Nanobody design against the ArsD repressor

The target was the arsenical resistance operon transcriptional repressor ArsD, from an unclassified member of the Chloroflexota.

Target sequence: MNPTIRVTVIDDSQAEKCEGRCGLDLSRRETFISAAEALDRLFAGRVQLQYHELSDPQVGASYPDIAQKVATGSLALPLLLVNGKVRISGYFDIDLMQRVIQTEMEIEEP

Starting nanobody, numbered sequentially along the chain: QVQLQESGGGLVQAGSSLRLACAATGSSFIFHAIGWYRQAPGKQRGMVAIIRISGITEYADSVKGRFTISRDNAKNTVYLQMNSLKPEDTATYYCHAETGEWSPDIDEPLEYWGQGTQVTVSS

A model of the two together, with the target as the first chain:
């Protein structure tokens, strides 16, 4: 059984909506399911996708450094974390997610 | 909290069929993968069949062609149809789910196990 790579998206569904070209909105359950299915097929079950709402107090308490950096503008939502490390800040789509995840797999393989 | 409840086990004769069900209760979480493992006394627990969120299935070599896993995504329920049962299939069958795919609750466990259901196949 291959080790699972945990991919976490942190966003704020209550933030102002974007105008024009928007990235993925994984706070929507149907969008999350579609992304998770696509990543599962592409990476042969090695990727587990998670979504956390930053405005949830439990999430903010669990990610205090991230919450502070978002509040100060050092990081912009949405965030993509791979195995707990921030890899994308501000915007992503499924294509960018795939490329970043693939790069992380190559770094961690022997 | 998610709880996995197995049902459908029992004592049957060789060549018979059984259908196991595993129902997830207490949550609407999305499972990354859900399936069945089995353990006979004195042996290691081993994978039997898994269905992933994409619908892709995986089977142990010893059950291919005889067992079929299926999933009702709307009910978070997985089924294992076991045909042409052999005495070697005798074991406790455990439902297993990898979770945390989508959750507002960050402290949710990464996986769940059922309590197990006994399948005994007599000659």
């Amino acid at each position: 059984m291959n080790p699972t790579i945990r991919v976490t998206v942190i966003d704020d569904s209550q933030a102002e909506k974007c105008e024009g070209r928007c990235g993925l909105d994984l706070s929507r359950r149907e969008t999350f399911i579609s992304a998770a299915e696509a990543l599962d097929r592409l990476f042969a079950g090695r990727v587990q996708l998670q979504y956390h709402e930053l405005s949830d107090p439990q999430v903010g308490a669990s990610y205090p450094d991230i919450a502070q950096k978002v509040a100060t503008g050092s990081l912009a939502l949405p965030l993509l974390l791979v195995n707990g490390k921030v890899r994308i800040s501000g915007y992503f789509d499924i294509d960018l997610m795939q490329r970043v995840i693939q790069t992380e797999m190559e770094i961690e393989e022997p | 909290q998610v709880q996995l409840q197995e049902s459908g086990g029992g004592l049957v004769q060789a060549g018979s069929s059984l259908r196991l069900a595993c129902a997830a209760t207490g949550s609407s979480f999305i499972f990354h993968a859900i399936g069945w493992y089995r353990q006979a006394p004195g042996k290691q627990r081993g994978m039997v069949a898994i269905i992933r969120i994409s619908g892709i299935t995986e089977y142990a070599d010893s059950v291919k062609g005889r067992f079929t896993i299926s999933r009702d995504n709307a009910k978070n329920t997985v089924y294992l149809q076991m045909n042409s049962l052999k005495p070697e299939d005798t074991a406790t069958y455990y439902c297993h789910a990898e979770t945390g795919e989508w959750s507002p609750d960050i402290d949710e466990p990464l996986e769940y196990w059922g309590q197990g259901t006994q399948v005994t196949v007599s000659s």

All structures here were predicted, and every gain or loss in binding was a computed judgment of the modelled interface rather than a measurement.

Trial 1 combined S54→Y in the binder's CDR2 with L110→F in CDR3, and gave a predicted loss. S54 had hydrogen bonded to target D40 through both side chain and backbone and rested against R41, while L110 had lain against target R6. The variant could not be placed reliably on the target. Either aromatic ring may have been too bulky, and the starting design remained the current lead.

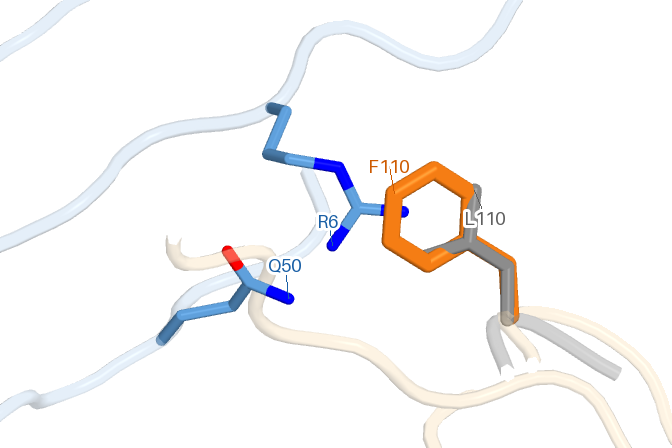
L110→F near target R6 and Q50, with the variant laid onto the earlier pose, the old side chain in gray, the new one in orange and target residues in blue. Dashes in these pictures mark polar contacts in a single prediction; a bond that most other predictions lack is treated as absent in the text.

Trial 2 paired R52→K in CDR2 with L110→M, and the result was a predicted loss. Binder R52 had formed a salt bridge with target D40 and pressed against A44 and G45 in the following loop. Lysine keeps the charge but lacks arginine's broad, flat guanidinium group, which may have mattered here. With no dependable pose, its effect could not be separated from that of methionine replacing the leucine beside target R6.

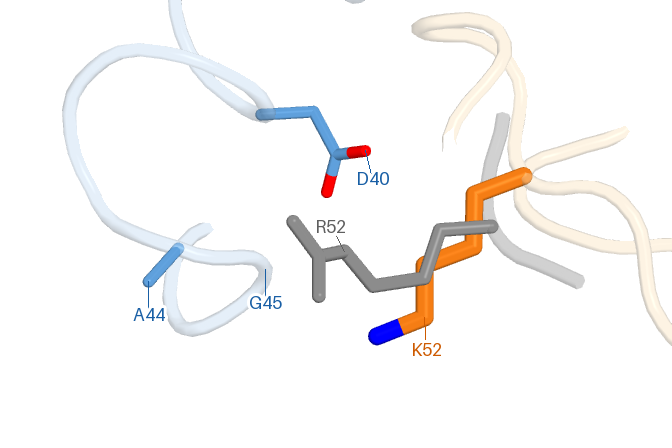
R52→K with target D40, A44 and G45.

In trial 3, E98→R in CDR3 brought a predicted gain. The glutamate had only grazed target T4 and Q48, whereas the arginine hydrogen bonded to the backbone of G45 and lay against Q48. Its length and its ability to donate hydrogen bonds probably suited this edge of the site. Elsewhere, binder H32 traded a backbone partner on the target, G45, for L49, binder I53 reached target E37, and binder E101 gained a backbone-to-backbone bond with target Y51. Although S54 gave up its backbone bond to target D40, this variant became the current lead.

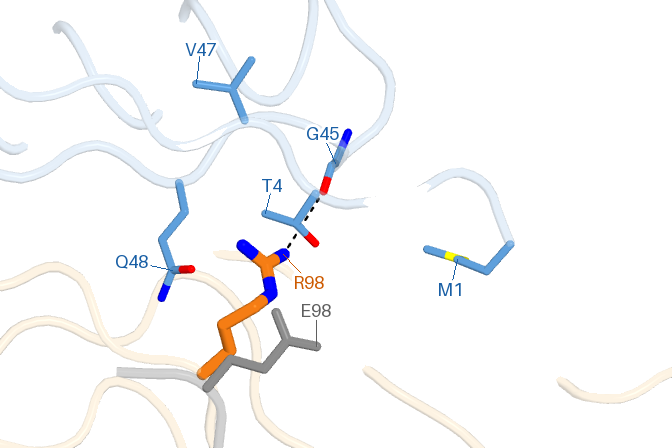
E98→R with target T4, G45, V47 and Q48.

Trial 4 tested S54→T and produced a large predicted loss. The serine had been hydrogen bonded to target D40 and, through its backbone, to R41. Threonine retains the hydroxyl and adds only a methyl group, yet no convincing complex emerged. This suggested that serine sat too snugly against the target helix to allow a branch.

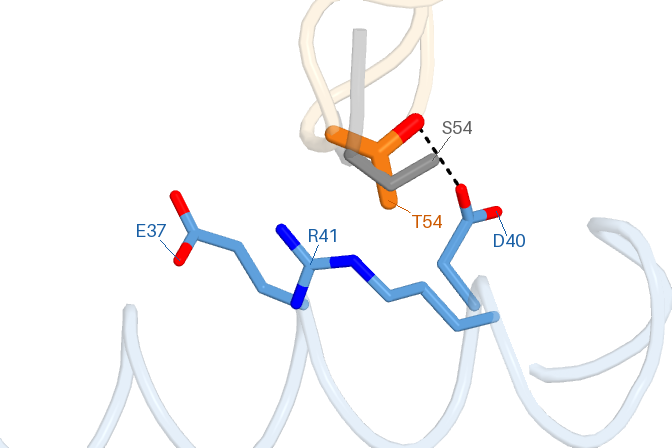
S54→T beside target E37, D40 and R41.

Trial 5 made the neighboring CDR2 mutation I53→K, also a large predicted loss. The isoleucine had nestled against target A36, E37 and D40. A positive charge might seem a natural partner for those two acids, but the lysine variant had no reliable pose. The position probably needed a nonpolar surface to cover the alanine and the carbon portions of the acidic side chains.

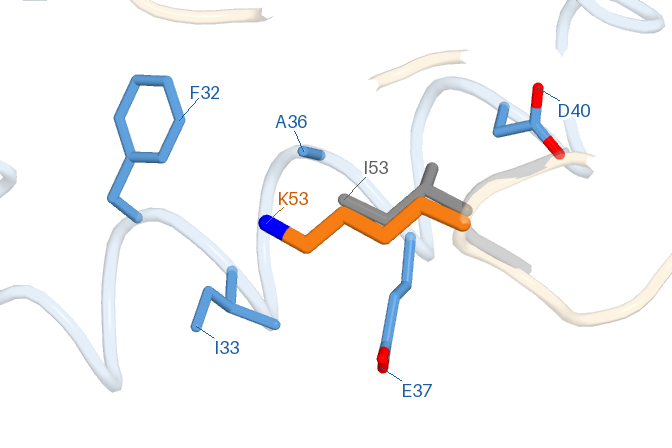
I53→K laid onto the earlier pose, near target A36, E37 and D40.

With I53→N in trial 6, the predicted loss was again large. Asparagine is uncharged and close to isoleucine in size, but it offered a polar amide to the patch around target A36, and the binding mode became uncertain. Lysine's length and charge therefore seemed an incomplete explanation, since both mutations removed a hydrophobic side chain.

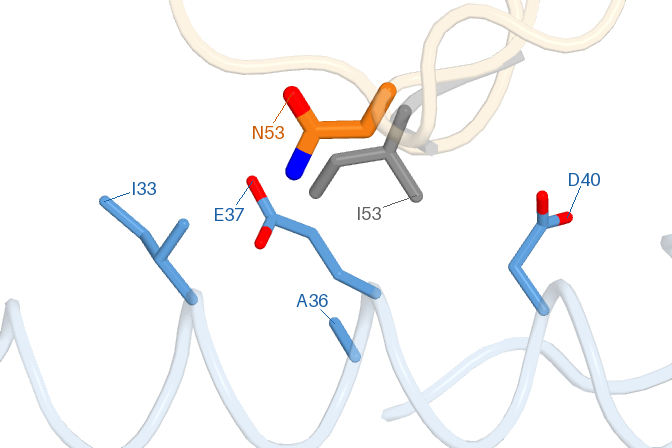
I53→N laid onto the earlier pose, near target I33, A36, E37 and D40.

Trial 7 introduced I30→W in CDR1 together with R52→G, for a large predicted loss. Binder I30 had fitted against target R29, F32 and I33, and binder R52 had supplied the salt bridge to D40. Tryptophan added bulk at one end of the target helix, while glycine removed a whole side chain at the other. No trustworthy pose remained, and either change could have been responsible.

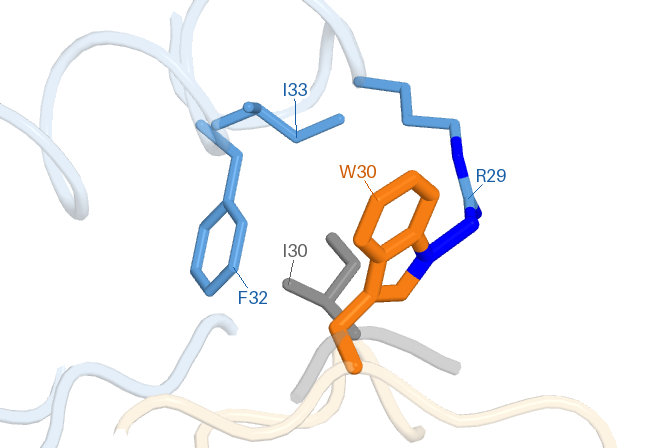
I30→W with target R29, F32 and I33.

Trial 8 took L110→F on its own and returned a predicted loss. In the current lead, the leucine only brushed target R6, Q48 and Q50, yet the phenylalanine variant could not be positioned with any certainty. Such faint contacts did not explain the result. They did suggest that this mutation could have contributed to the loss in trial 1.

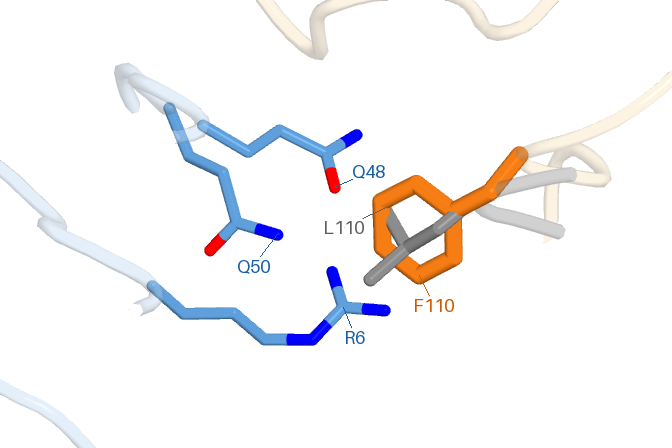
L110→F near target R6, Q48 and Q50.

Trial 9, I53→H, led to a large predicted loss. Histidine put a flat, polar ring where isoleucine had met target A36, E37 and D40, and the complex was again poorly defined. Lysine, asparagine and histidine differ widely in shape, so their shared polarity was the simplest explanation, though no other hydrophobic residue was tried here.

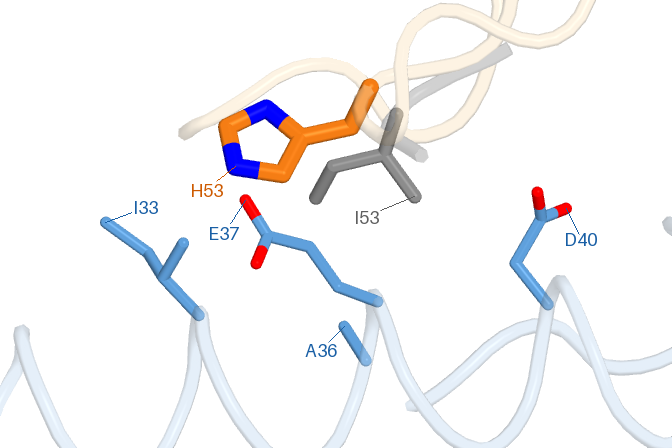
I53→H laid onto the earlier pose, near target A36, E37 and D40.

In trial 10, G100→L in CDR3 yielded a large predicted gain. Glycine, having no side chain, had scarcely reached target L49. Leucine extended to target F32 and I33, and probably helped by covering this hydrophobic face of the helix. Binder S28 gained a hydrogen bond to target R29, E101 formed a salt bridge with target R6, and S54 recovered its backbone bond to target D40. In exchange, binder I30 lost contact with target R29 and F32, and binder H32 lost its bond to L49. The variant became the current lead, carrying R98 and L100.

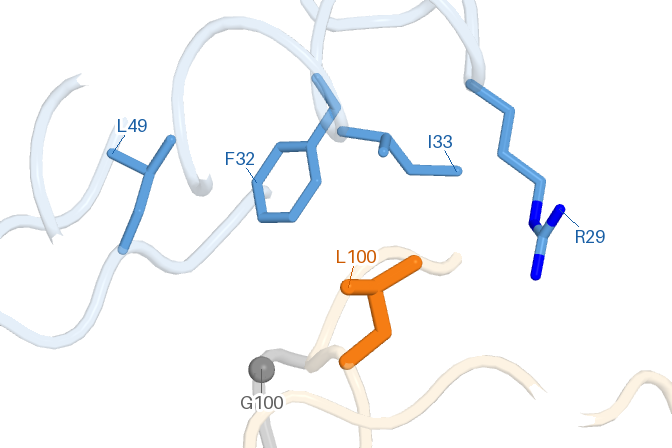
G100→L with target R29, F32, I33 and L49.

Trial 11 joined E101→Y with I106→P, both in CDR3, and the outcome was a large predicted loss. Tyrosine kept the backbone bond to target Y51 and lay against Q50 and H52, but gave up the glutamate's salt bridge to R6 and its hydrogen bonds to Q48 and Q50. Proline retained the isoleucine's contact with target H52 but not with Q58. Binder L100 also slipped off target I33, while I30 regained target R29. The ring at 101 or the added rigidity at 106 may have unsettled the loop, but neither was tested alone.

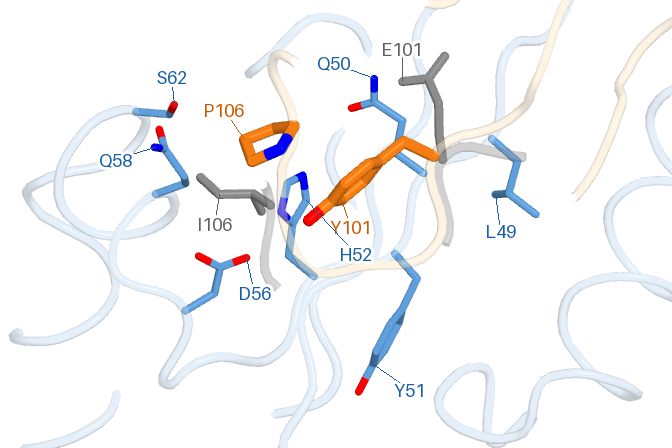
E101→Y and I106→P with target Q50, Y51, H52 and Q58.

Trial 12 combined S28→G in CDR1 with S54→F and gave a large predicted loss. Glycine removed the hydroxyl that had bonded to target R29, and phenylalanine removed the one that had bonded to D40. The variant had no credible pose. The two effects could not be separated, but the result was consistent with the tight fit at binder position 54 inferred from threonine.

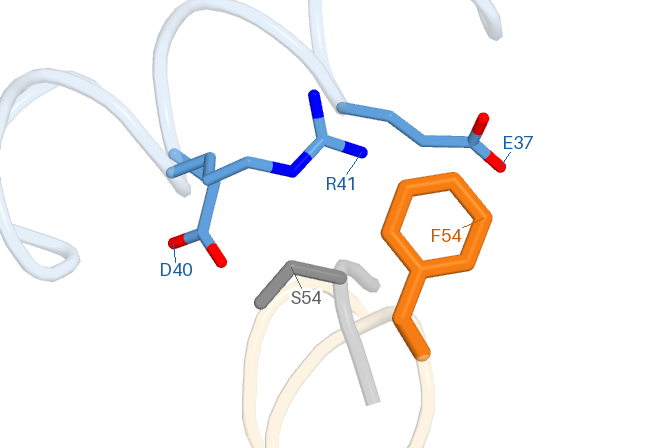
S54→F beside target E37, D40 and R41.

A predicted loss followed R98→K in trial 13. By this stage the arginine was hydrogen bonded to target Q48, despite sitting near the like charge of R6. Lysine held no consistent contact with the target. Binder S28, L100 and E101 also lost their respective contacts with target R29, I33 and R6. Positive charge alone was apparently insufficient, which pointed to arginine's reach and hydrogen bonding geometry.

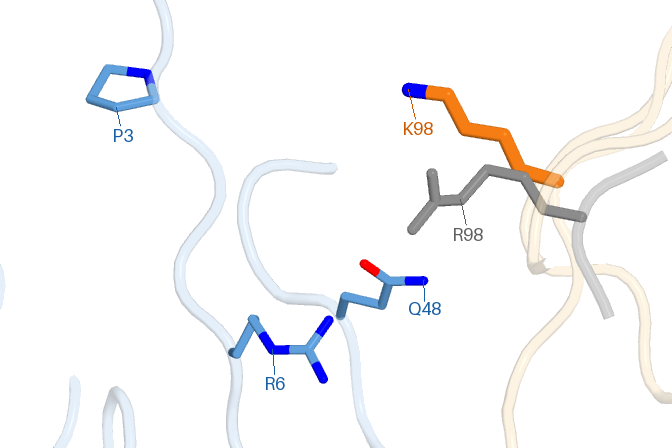
R98→K with target P3, R6 and Q48.

Trial 14 tried S28→W, with a large predicted loss. Serine had hydrogen bonded to target R29, but tryptophan hardly met that residue. Binder H32 lost contact with target Q48, L100 with I33, and E101 lost its salt bridge to R6, while E101 and P104 picked up contacts with target H52 and D56, respectively. Changes so far from the mutation suggested that the large ring shifted how the binder sat.

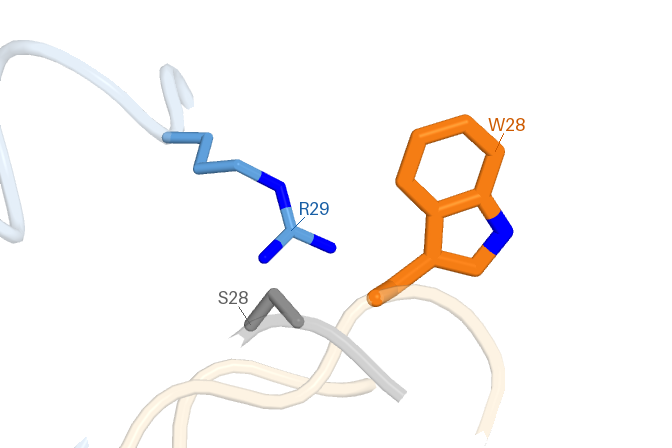
S28→W near target R29, with the old binder laid onto the new pose.

Trial 15 paired E101→P with S103→K in CDR3, and the predicted gain was large. Serine had only skimmed target Y51, H52 and E53. Lysine formed a salt bridge with E53, hydrogen bonded to the backbone of S27, lay along Y51 and added a backbone-to-backbone bond with it. Proline kept position 101's own backbone bond to target Y51 and its contact with Q50, while giving up the links to R6 and Q48. Binder F29 gained a backbone bond to target R29, and I30 returned to target R29 and F32. Binder S28, L100 and I106 lost their respective contacts with target R29, I33 and H52.

The lysine's new contacts offered an attractive explanation, and proline may have steadied the loop, but the credit belonged to the pair. Their success also suggested that the missing R6 salt bridge was not the whole story in trial 11. Both mutations entered the current lead.

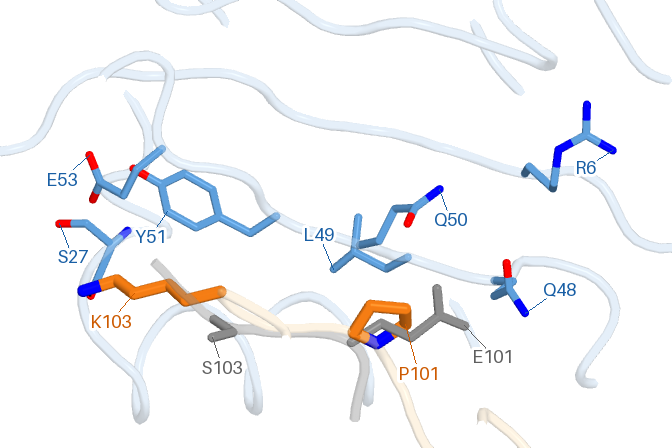
E101→P and S103→K with target R6, S27, Q50, Y51 and E53.

In trial 16, L100→I resulted in a predicted loss. Leucine had contacted target F32 and Q48, whereas isoleucine contacted F32 and L49. Binder H32 lost its bond to the backbone of target V47, although T99 and I106 gained backbone bonds to target Q48 and Q58, respectively. The two side chains are equal in size and similarly hydrophobic, so isoleucine's branch closer to the backbone probably fitted less well.

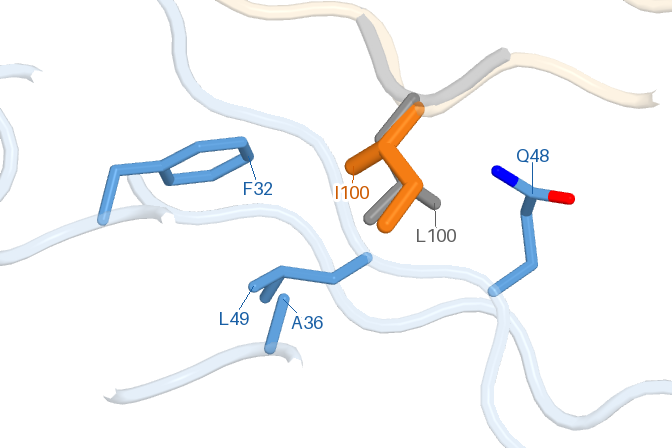
L100→I with target F32, A36, Q48 and L49.

Trial 17 tested I30→W alone and gave a predicted loss. Isoleucine had touched target R29, F32 and I33, but tryptophan kept only I33. Binder F29 lost its bond to target R29, K103 its bond to S27, and L100 its contact with Q48. New contacts from binder H32, T99 and L100 to target G45, Q48 and A36, respectively, did not compensate. The ring was probably too large to settle where isoleucine had.

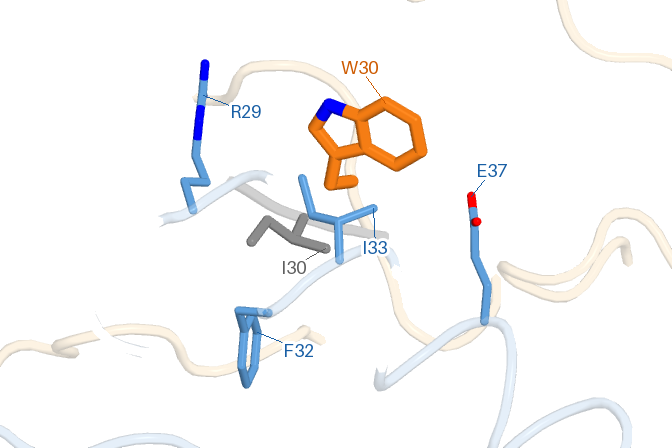
I30→W with target R29, F32, I33 and E37.

The best design overall came from trial 15. It carried E98→R, G100→L, E101→P and S103→K, all in CDR3, and showed a large predicted gain over the start, with a confidently modelled interface.

Final sequence: QVQLQESGGGLVQAGSSLRLACAATGSSFIFHAIGWYRQAPGKQRGMVAIIRISGITEYADSVKGRFTISRDNAKNTVYLQMNSLKPEDTATYYCHARTLPWKPDIDEPLEYWGQGTQVTVSS

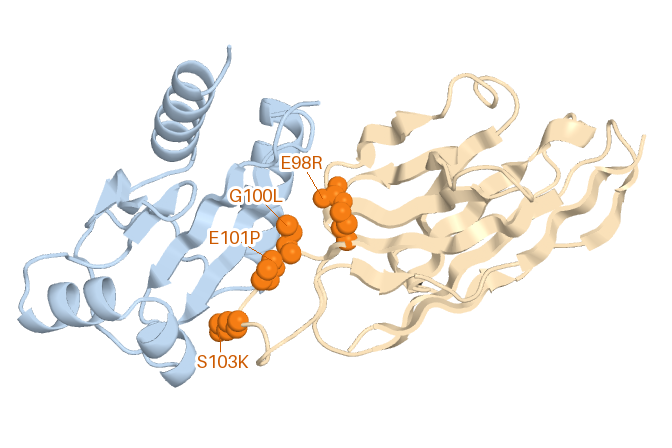
The final complex, with the target in pale blue, the binder in pale orange and the side chains that differ from the start as orange spheres.

The predictions favor a binder that covers the target helix from R29 to R41 and follows the strand from V47 to E53. At the hydrophobic patch around target F32 and I33, they favor medium aliphatic side chains, namely isoleucine at binder position 30 and leucine at 100. Binder W102, which was never varied, also lay against target F32 and Y51. Around target A36 and D40, they favor the original CDR2 trio of arginine at 52 for the salt bridge, nonpolar isoleucine at 53 and small, hydrogen bonding serine at 54.

Along the strand, the predictions favor proline at binder position 101 together with lysine at 103, both bonding to the backbone of target Y51 while the lysine reaches E53. Arginine is preferred at binder position 98, although it had no steady contact in the final model. The changes to avoid, on these predictions, are polar residues at binder position 53, enlargement at 54, tryptophan at 28 or 30, and phenylalanine at 110. Even close substitutes deserve caution, since threonine at 54, lysine at 98 and isoleucine at 100 each gave a predicted loss.